# Side-chain replacements in a minibinder against a Nif11 domain-containing protein

The target was a Nif11 domain-containing protein from Oscillospiraceae, possibly a single domain of it. Its site combined a helical surface of acidic and nonpolar residues with a largely hydrophobic C-terminal tail. The binder was a helical minibinder of 90 residues.

Target sequence: MKALEQAFLEQLRKNLTTAQLVCGCNPEGFLQRLEQKGVVRSLSQAALRGQLSNSFGDLAKCGRLDLSAEALICQPEYGELFEDDVVNACLDALCEAGYFQIG

Starting binder: DEEEEDEEEAQELLEEFRRLFRDLWELLKELERSGGSPEALRELRASLRELRAAFIDLRPRAPKRPGYIDAEALRELIAQAREVARRFRR

Predicted starting complex, target first:
Amino acid sequence: MKALEQAFLEQLRKNLTTAQLVCGCNPEGFLQRLEQKGVVRSLSQAALRGQLSNSFGDLAKCGRLDLSAEALICQPEYGELFEDDVVNACLDALCEAGYFQIG
Amino acid sequence: DEEEEDEEEAQELLEEFRRLFRDLWELLKELERSGGSPEALRELRASLRELRAAFIDLRPRAPKRPGYIDAEALRELIAQAREVARRFRR
């Protein structure tokens, strides 16, 4: 489980570095906080409280929600890291933001 | 007009799936609180996780068609969700 959590954080860092380049958001404080508090615990707590991840709004505006923590949490590779309530909350946020576009 | 109709239908189906999916997760929580059979709870949870994974996979990752959802695939997924509901609600 620790190795998978580390892989998740590394992929998230890569995704948010890309987001910084294409959307101009600044993820460094967010990433630093996740490393200090534990990435799975921090993201799970925020999701259950209905809080969007740091760059979510900018990524939605930029059309790059594929780079969000929420989208990464929903990927099957990381399914055992997060409780179902967490994944469902992230999925809901993505749906509300138009990540699943029709037609 | 056919494409416009399909887009509107897909949007309605998306909302129907979201309602069914939410209701099924609430059903699981209710059964857990009432002391339902551990095997029934595991089976329902596995079915819901399968539905979730299939729904997420409806969004193609290919760069050619970002975010496009096929209405026929979504209709099939809704039918699966309704079958799950029928099995566990009676």

All structures and effects on binding described here were computed predictions, not laboratory measurements. Each mutant was made from the running best, initially the starting binder, and its replacements were carried forward only if predicted binding improved.

## 1. R18Y and R52N

With R18Y and R52N, the binder was predicted to bind far more weakly. Its Arg18 had formed salt bridges with target Asp92 and Glu96, while its Arg52 had paired with target Asp84, hydrogen-bonded to Asn88 and lain against Val87 and Leu91. The mutant could not be placed reliably, plausibly because two positive charges facing an acidic surface were gone.

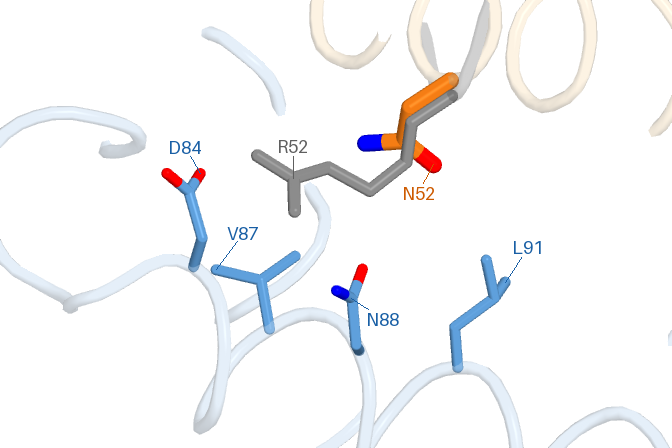
R52N laid onto the earlier design's pose, with the old side chain gray, the new one orange and target Asp84, Val87, Asn88 and Leu91 blue. In every panel, a dashed line is a polar contact in that particular model; a bond that most other predictions lack is treated as absent in the text.

## 2. W25H and R52Q

The W25H, R52Q mutant was predicted to bind much more weakly. Binder Trp25 had rested on target Asp84 and Asn88, whereas histidine met Asp85. Binder Gln52 reached target Val87 and the Asp84 backbone but, being neutral, made no salt bridge. Binder Arg45 also let go of Asp84, and new contacts elsewhere apparently did not compensate.

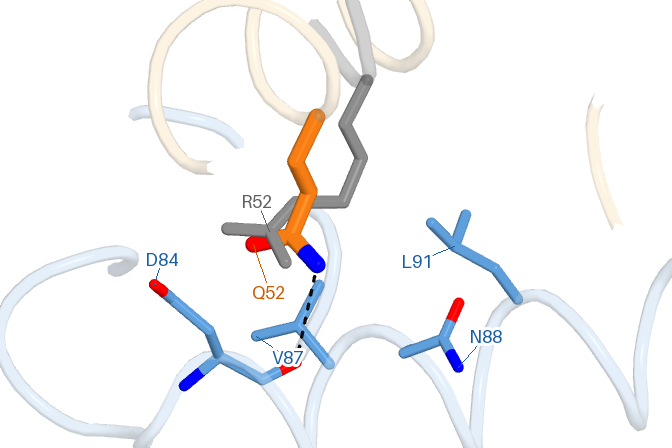
R52Q beside target Asp84, Val87, Asn88 and Leu91.

## 3. Q11F, F21W and R52K

Combining Q11F, F21W and R52K made predicted binding far weaker, with no dependable arrangement of the complex. Binder Gln11 had made no steady contact, and Phe21 had only grazed target Asn88 and Leu91. Lysine kept the charge at position 52 but lacked arginine's broad hydrogen-bonding group; that difference, or crowding by the tryptophan, may have been responsible.

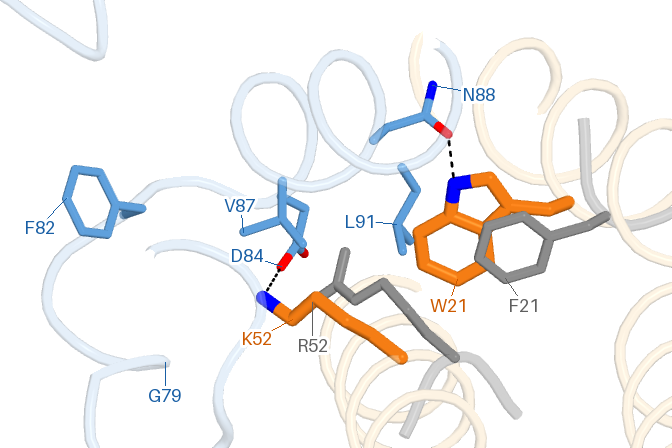
R52K and F21W among target residues including Asp84, Val87, Asn88 and Leu91.

## 4. F21Y and F55V

F21Y with F55V left predicted binding about the same, and neither was kept. Binder Tyr21 gained a hydrogen bond to target Asn88 and settled against Leu91. Binder Phe55 had covered target Leu91, Cys95 and Phe100, but the small valine reached only Phe100, and some other contacts with the tail lapsed. Gains and losses may have cancelled.

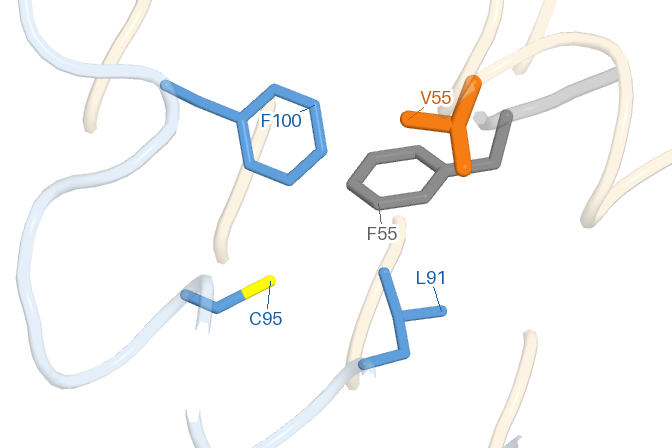
F55V facing target Leu91, Cys95 and Phe100.

## 5. W25T and R61N

After W25T and R61N, the binder was predicted to bind far more weakly. Threonine merely brushed target Asn88, where tryptophan had covered both Asp84 and Asn88, and binder Arg45 lost its bridge to Asp84. Binder position 61 had no steady contact before or after, so the missing ring was the likelier cause.

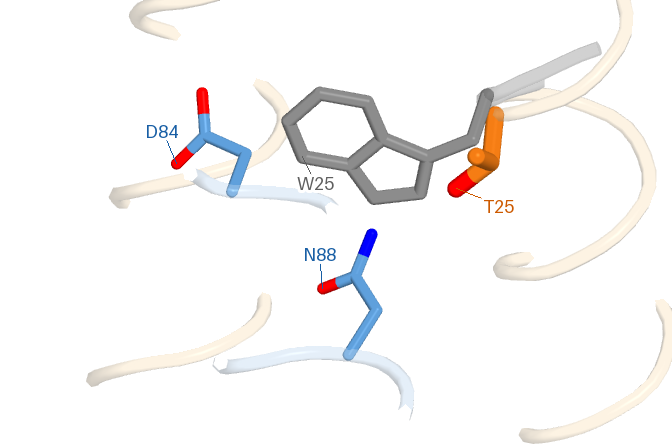
W25T next to target Asp84 and Asn88.

## 6. I56V and L74F

The I56V, L74F mutant was predicted to bind more tightly and became the running best. In the binder's third helix, Leu74 had made no steady contact, but the larger phenylalanine reached target Ile102. Binder Val56 sat more loosely against target Cys74 and Leu91 than isoleucine had, while binder Phe21 closed onto Leu91. Extra nonpolar cover for the tail could explain the gain, although neither replacement was tried alone.

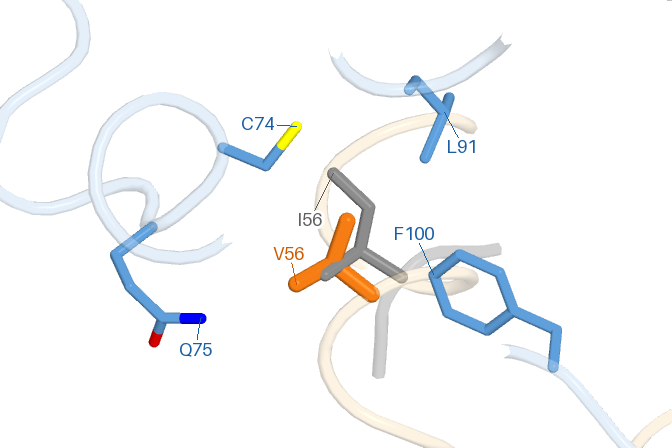
I56V near target Cys74, Gln75, Leu91 and Phe100.

## 7. Q11K and W25R

Q11K and W25R gave a mutant predicted to bind much more weakly. Binder position 11 still had no steady partner. Arg25 stayed against target Asn88 and exchanged tryptophan's contact with Asp84 for a salt bridge to Asp92. Meanwhile, binder Lys29 and Arg45 lost their bridges to target Asp85 and Asp84, so the added charge brought no net gain in pairing.

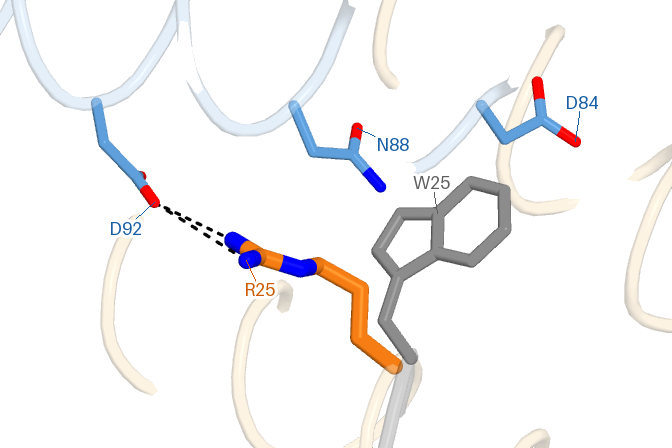
W25R with target Asp84, Asn88 and Asp92.

## 8. W25R and F55M

When W25R was paired with F55M, predicted binding was essentially unchanged, and the running best stood. The same salt bridges were gained and lost as in mutant 7. Binder Met55 kept target Leu91 and Phe100 but not Cys95, and binder Leu13 newly met target Ile102. The contrast with mutant 7 suggested that flexible methionine offset a cost of Arg25, though Q11K was also absent here.

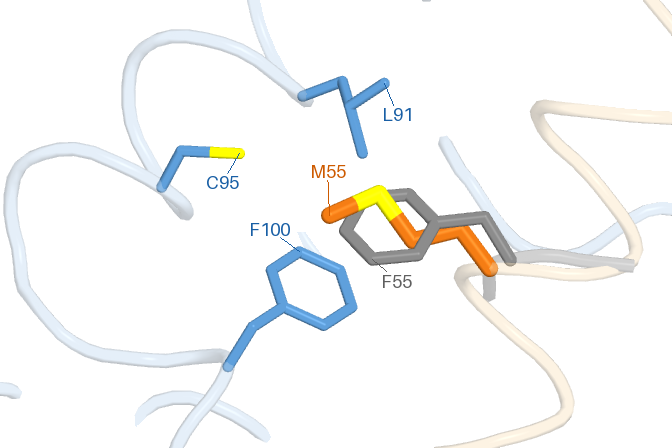
F55M beside target Leu91, Cys95 and Phe100.

## 9. R49N, R52H and V56I

The mutant carrying R49N, R52H and V56I was predicted to bind far more weakly and had no trustworthy position on the target. V56I only restored the starting residue. The other replacements removed two arginines that had paired with target Asp84, which probably mattered more, as the substitutes were shorter and largely uncharged.

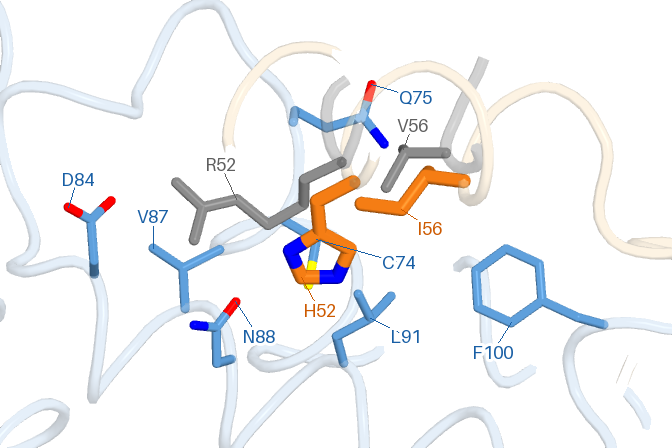
R52H and V56I laid onto the earlier design's pose, near target Cys74, Asp84, Asn88 and Leu91.

## 10. V56A, R59E and I69L

Together, V56A, R59E and I69L weakened predicted binding greatly. Binder Leu69 preserved isoleucine's contacts with the tail, and Ala56 touched target Pro76. Binder Glu59 still hydrogen-bonded to target Tyr99, but lost arginine's bond to its backbone and contact with Phe100. Packing around target Leu91 and Cys95 also thinned. Charge reversal near an acidic target may have contributed, since a carboxylate cannot donate hydrogen bonds as arginine does.

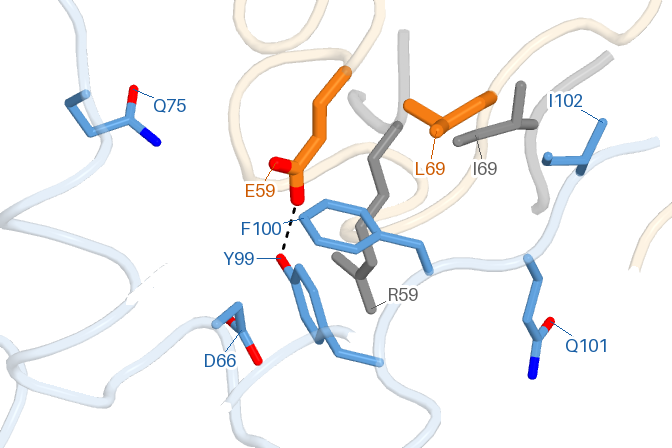
I69L and R59E with target residues including Tyr99, Phe100, Gln101 and Ile102.

## 11. K29Y and R45L

With K29Y and R45L, the binder was predicted to bind much more weakly. Its Lys29 and Arg45 had formed salt bridges with target Asp85 and Asp84, respectively. The uncharged replacements hardly reached those residues, so ionic contacts seem to have been given up with little packing in return.

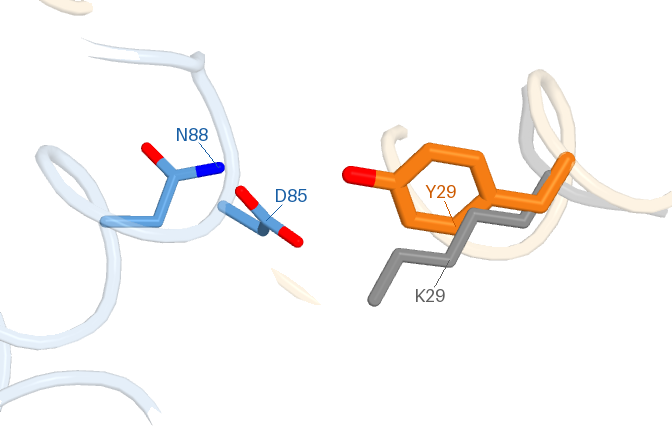
K29Y near target Asp85 and Asn88.

## 12. R18M and I69V

The R18M, I69V mutant was predicted to bind more weakly. Binder Met18 retained the contact with target Cys95 but could not reproduce the bridges to Asp92 and Glu96. Binder Val69 kept target Ile102, yet lost Phe100 and the backbone hydrogen bonds to Gln101 and Gly103. Either set of losses could account for the decline.

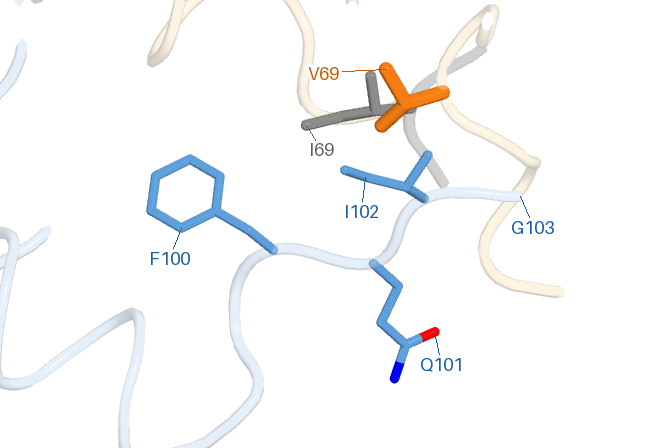
I69V alongside target Phe100, Gln101, Ile102 and Gly103.

## 13. A10W and G67E

A10W and G67E led to weaker predicted binding. Binder Trp10 lay against target Ile102 as alanine had, finding no new partner despite its size. In the binder's loop, Gly67 had skimmed target Tyr99 and Gln101, and glutamate skimmed only Gln101. These small contact changes did not explain the result.

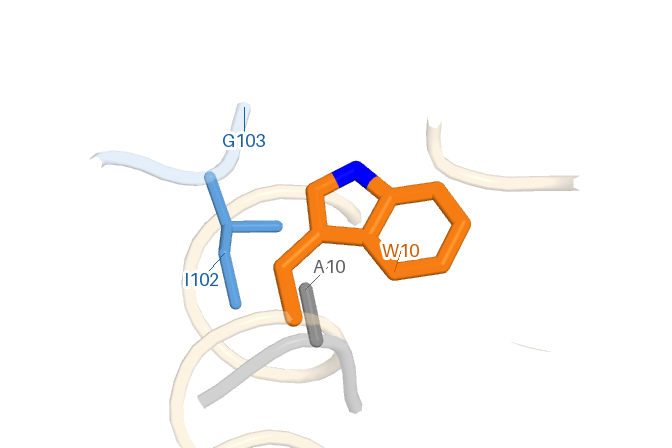
A10W next to target Ile102 and Gly103.

## 14. Y68V, I69V and F74L

Y68V, I69V and F74L produced a mutant predicted to bind more weakly. Binder Val68 lost tyrosine's contact with target Gln101, and binder Val69 stayed on the tail but lost its backbone bond to target Gly103. Back as leucine, binder position 74 scarcely reached target Ile102. Shrinking all three side chains probably loosened the hold on the tail.

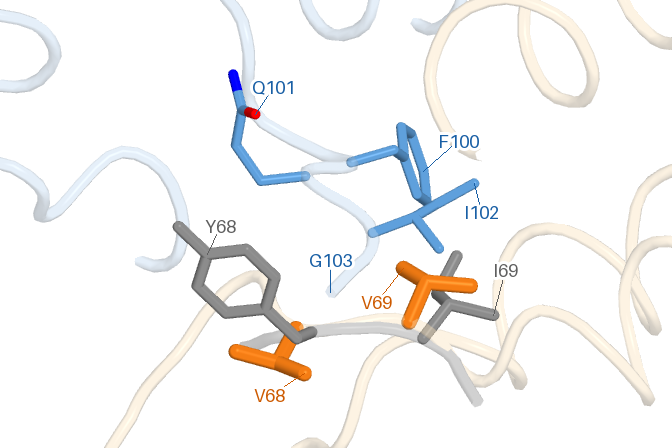
I69V and Y68V beside target Phe100, Gln101, Ile102 and Gly103.

## 15. Q11K, F21Y and F55M

With Q11K, F21Y and F55M, the binder was predicted to bind more tightly, and all three joined the running best. Its Tyr21 kept phenylalanine's contact with target Leu91 and added packing and a hydrogen bond at Asn88. Binder Met55 held target Leu91 and Phe100 but not Cys95, and binder Leu13 gained target Ile102. Binder Lys11 had no steady partner, and Lys29 lost its bridge to target Asp85. Compared with valine in mutant 4, methionine may have preserved enough packing for the tyrosine to pay off, but no replacement was isolated.

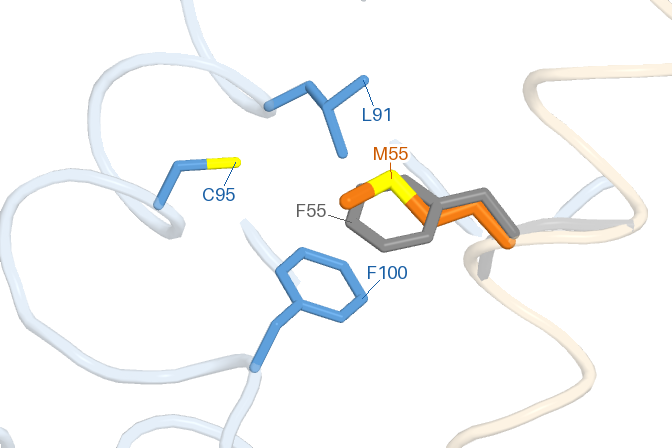
F55M among target Leu91, Cys95 and Phe100.

## 16. R18T, W25R and E32R

The R18T, W25R, E32R mutant was predicted to bind more weakly. Binder Thr18 lost the bridges to target Asp92 and Glu96 and only grazed Cys95. Binder Arg25 picked up Asp92 but left Asp84, and position 32 made no steady contact either way. Where the positive charges sat seemed to matter more than their total.

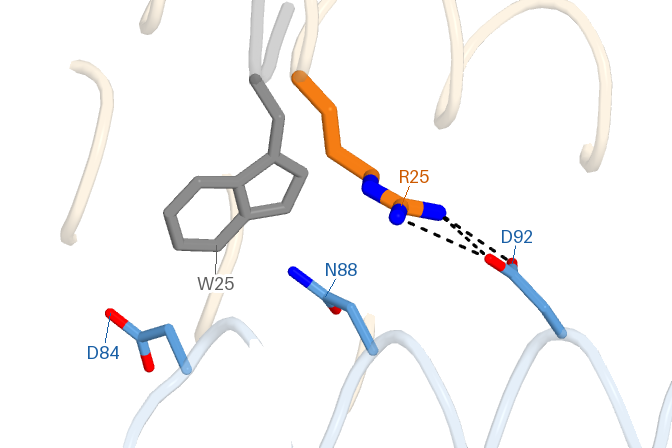
W25R near target Asp84, Asn88 and Asp92.

## 17. R52V, R61W and F74P

R52V, R61W and F74P made predicted binding far weaker, and no convincing complex emerged. Valine could not supply binder Arg52's polar bonds to target Asp84 and Asn88. Proline removed the ring that had met target Ile102 and may also have distorted the binder's third helix. Binder Arg61 had no steady contact to lose.

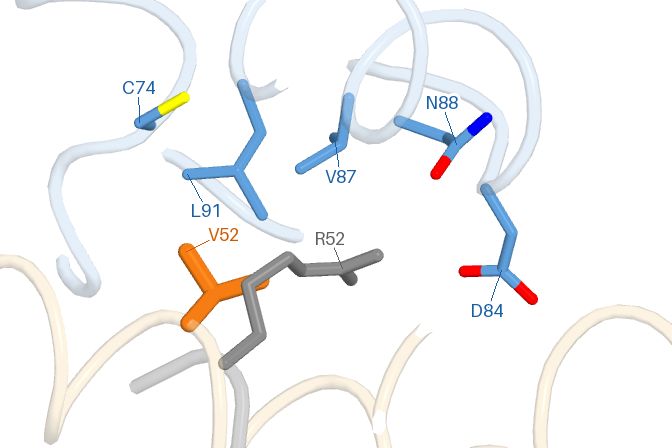
R52V with target Cys74, Asp84, Val87, Asn88 and Leu91.

## 18. R49Y and A53G

After R49Y and A53G, the binder was predicted to bind much more weakly. Its Tyr49 still touched target Asp84, but with a hydrogen bond in place of the salt bridge. Binder Gly53 lost alanine's contact with target Pro76 and may have destabilized the second helix. The bridge from binder Lys29 to target Asp85 returned, evidently without making up the difference.

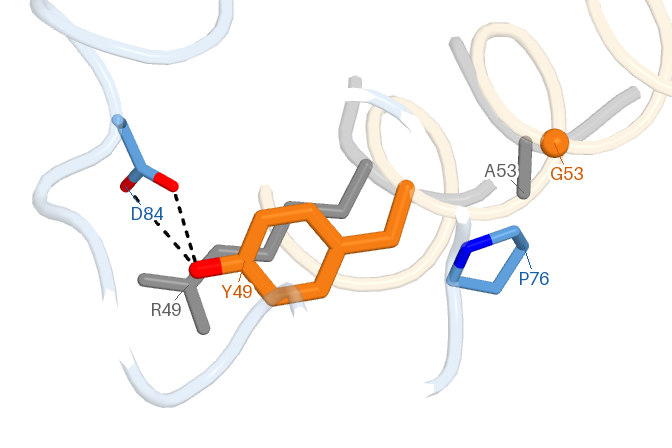
R49Y and A53G facing target Pro76 and Asp84.

## 19. L14E, Y21V and R49K

The mutant with L14E, Y21V and R49K was predicted to bind far more weakly. Binder Glu14 put a charge where leucine had lain near nonpolar target Cys95 and Phe100, and binder Val21 lost tyrosine's contacts with target Asn88 and Leu91. Binder Lys49, though still positive, no longer bridged to target Asp84. Any of the three could have contributed.

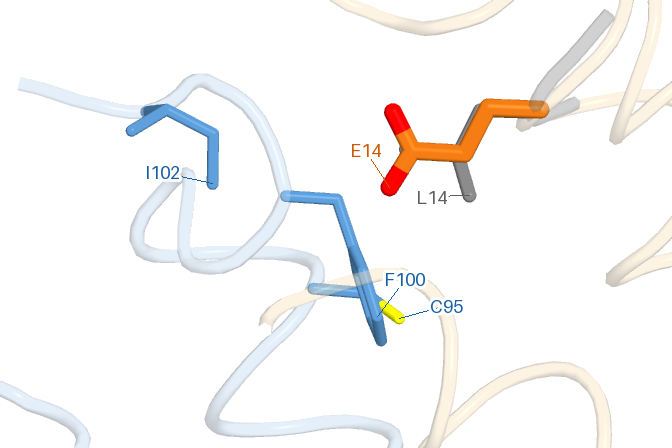
L14E near target Cys95, Phe100 and Ile102.

## The overall best and what the target wants

Mutant 15 was the overall best. It carried Q11K, F21Y, F55M, I56V and L74F, had a confidently modelled interface and was predicted to bind more tightly than the starting binder.

Final binder: DEEEEDEEEAKELLEEFRRLYRDLWELLKELERSGGSPEALRELRASLRELRAAMVDLRPRAPKRPGYIDAEAFRELIAQAREVARRFRR

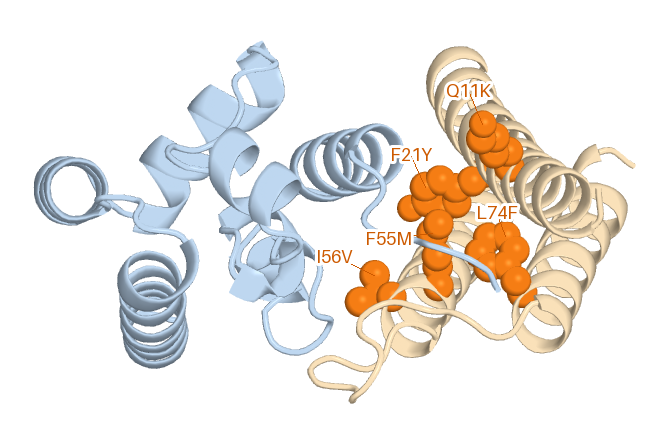
The whole final complex, with the target pale blue, the binder pale orange and side chains that differ from the start as orange spheres.

The predictions favored arginines opposite the target's acids: binder positions 45, 49 and 52 around target Asp84, and position 18 by target Asp92 and Glu96. Every mutant that replaced one fared worse, even with lysine, although each carried other replacements too. The bridge from binder Lys29 appeared dispensable.

Around target Asn88 and Leu91, the favored binder combination was a broad tryptophan ring at 25, a hydrogen-bonding tyrosine at 21 and a flexible, nonpolar methionine at 55, with small Ala53 and Val56 against target Pro76 and Cys74. The tail was best held by binder Arg59 at target Tyr99, by binder Ile69 pairing with its backbone, and by binder Ala10, Leu13 and Phe74 around target Ile102.

On these predictions, a design should avoid removing the interface arginines, shrinking the side chains that cover the tail, placing glutamate near that tail, or putting glycine or proline into the contacting helices.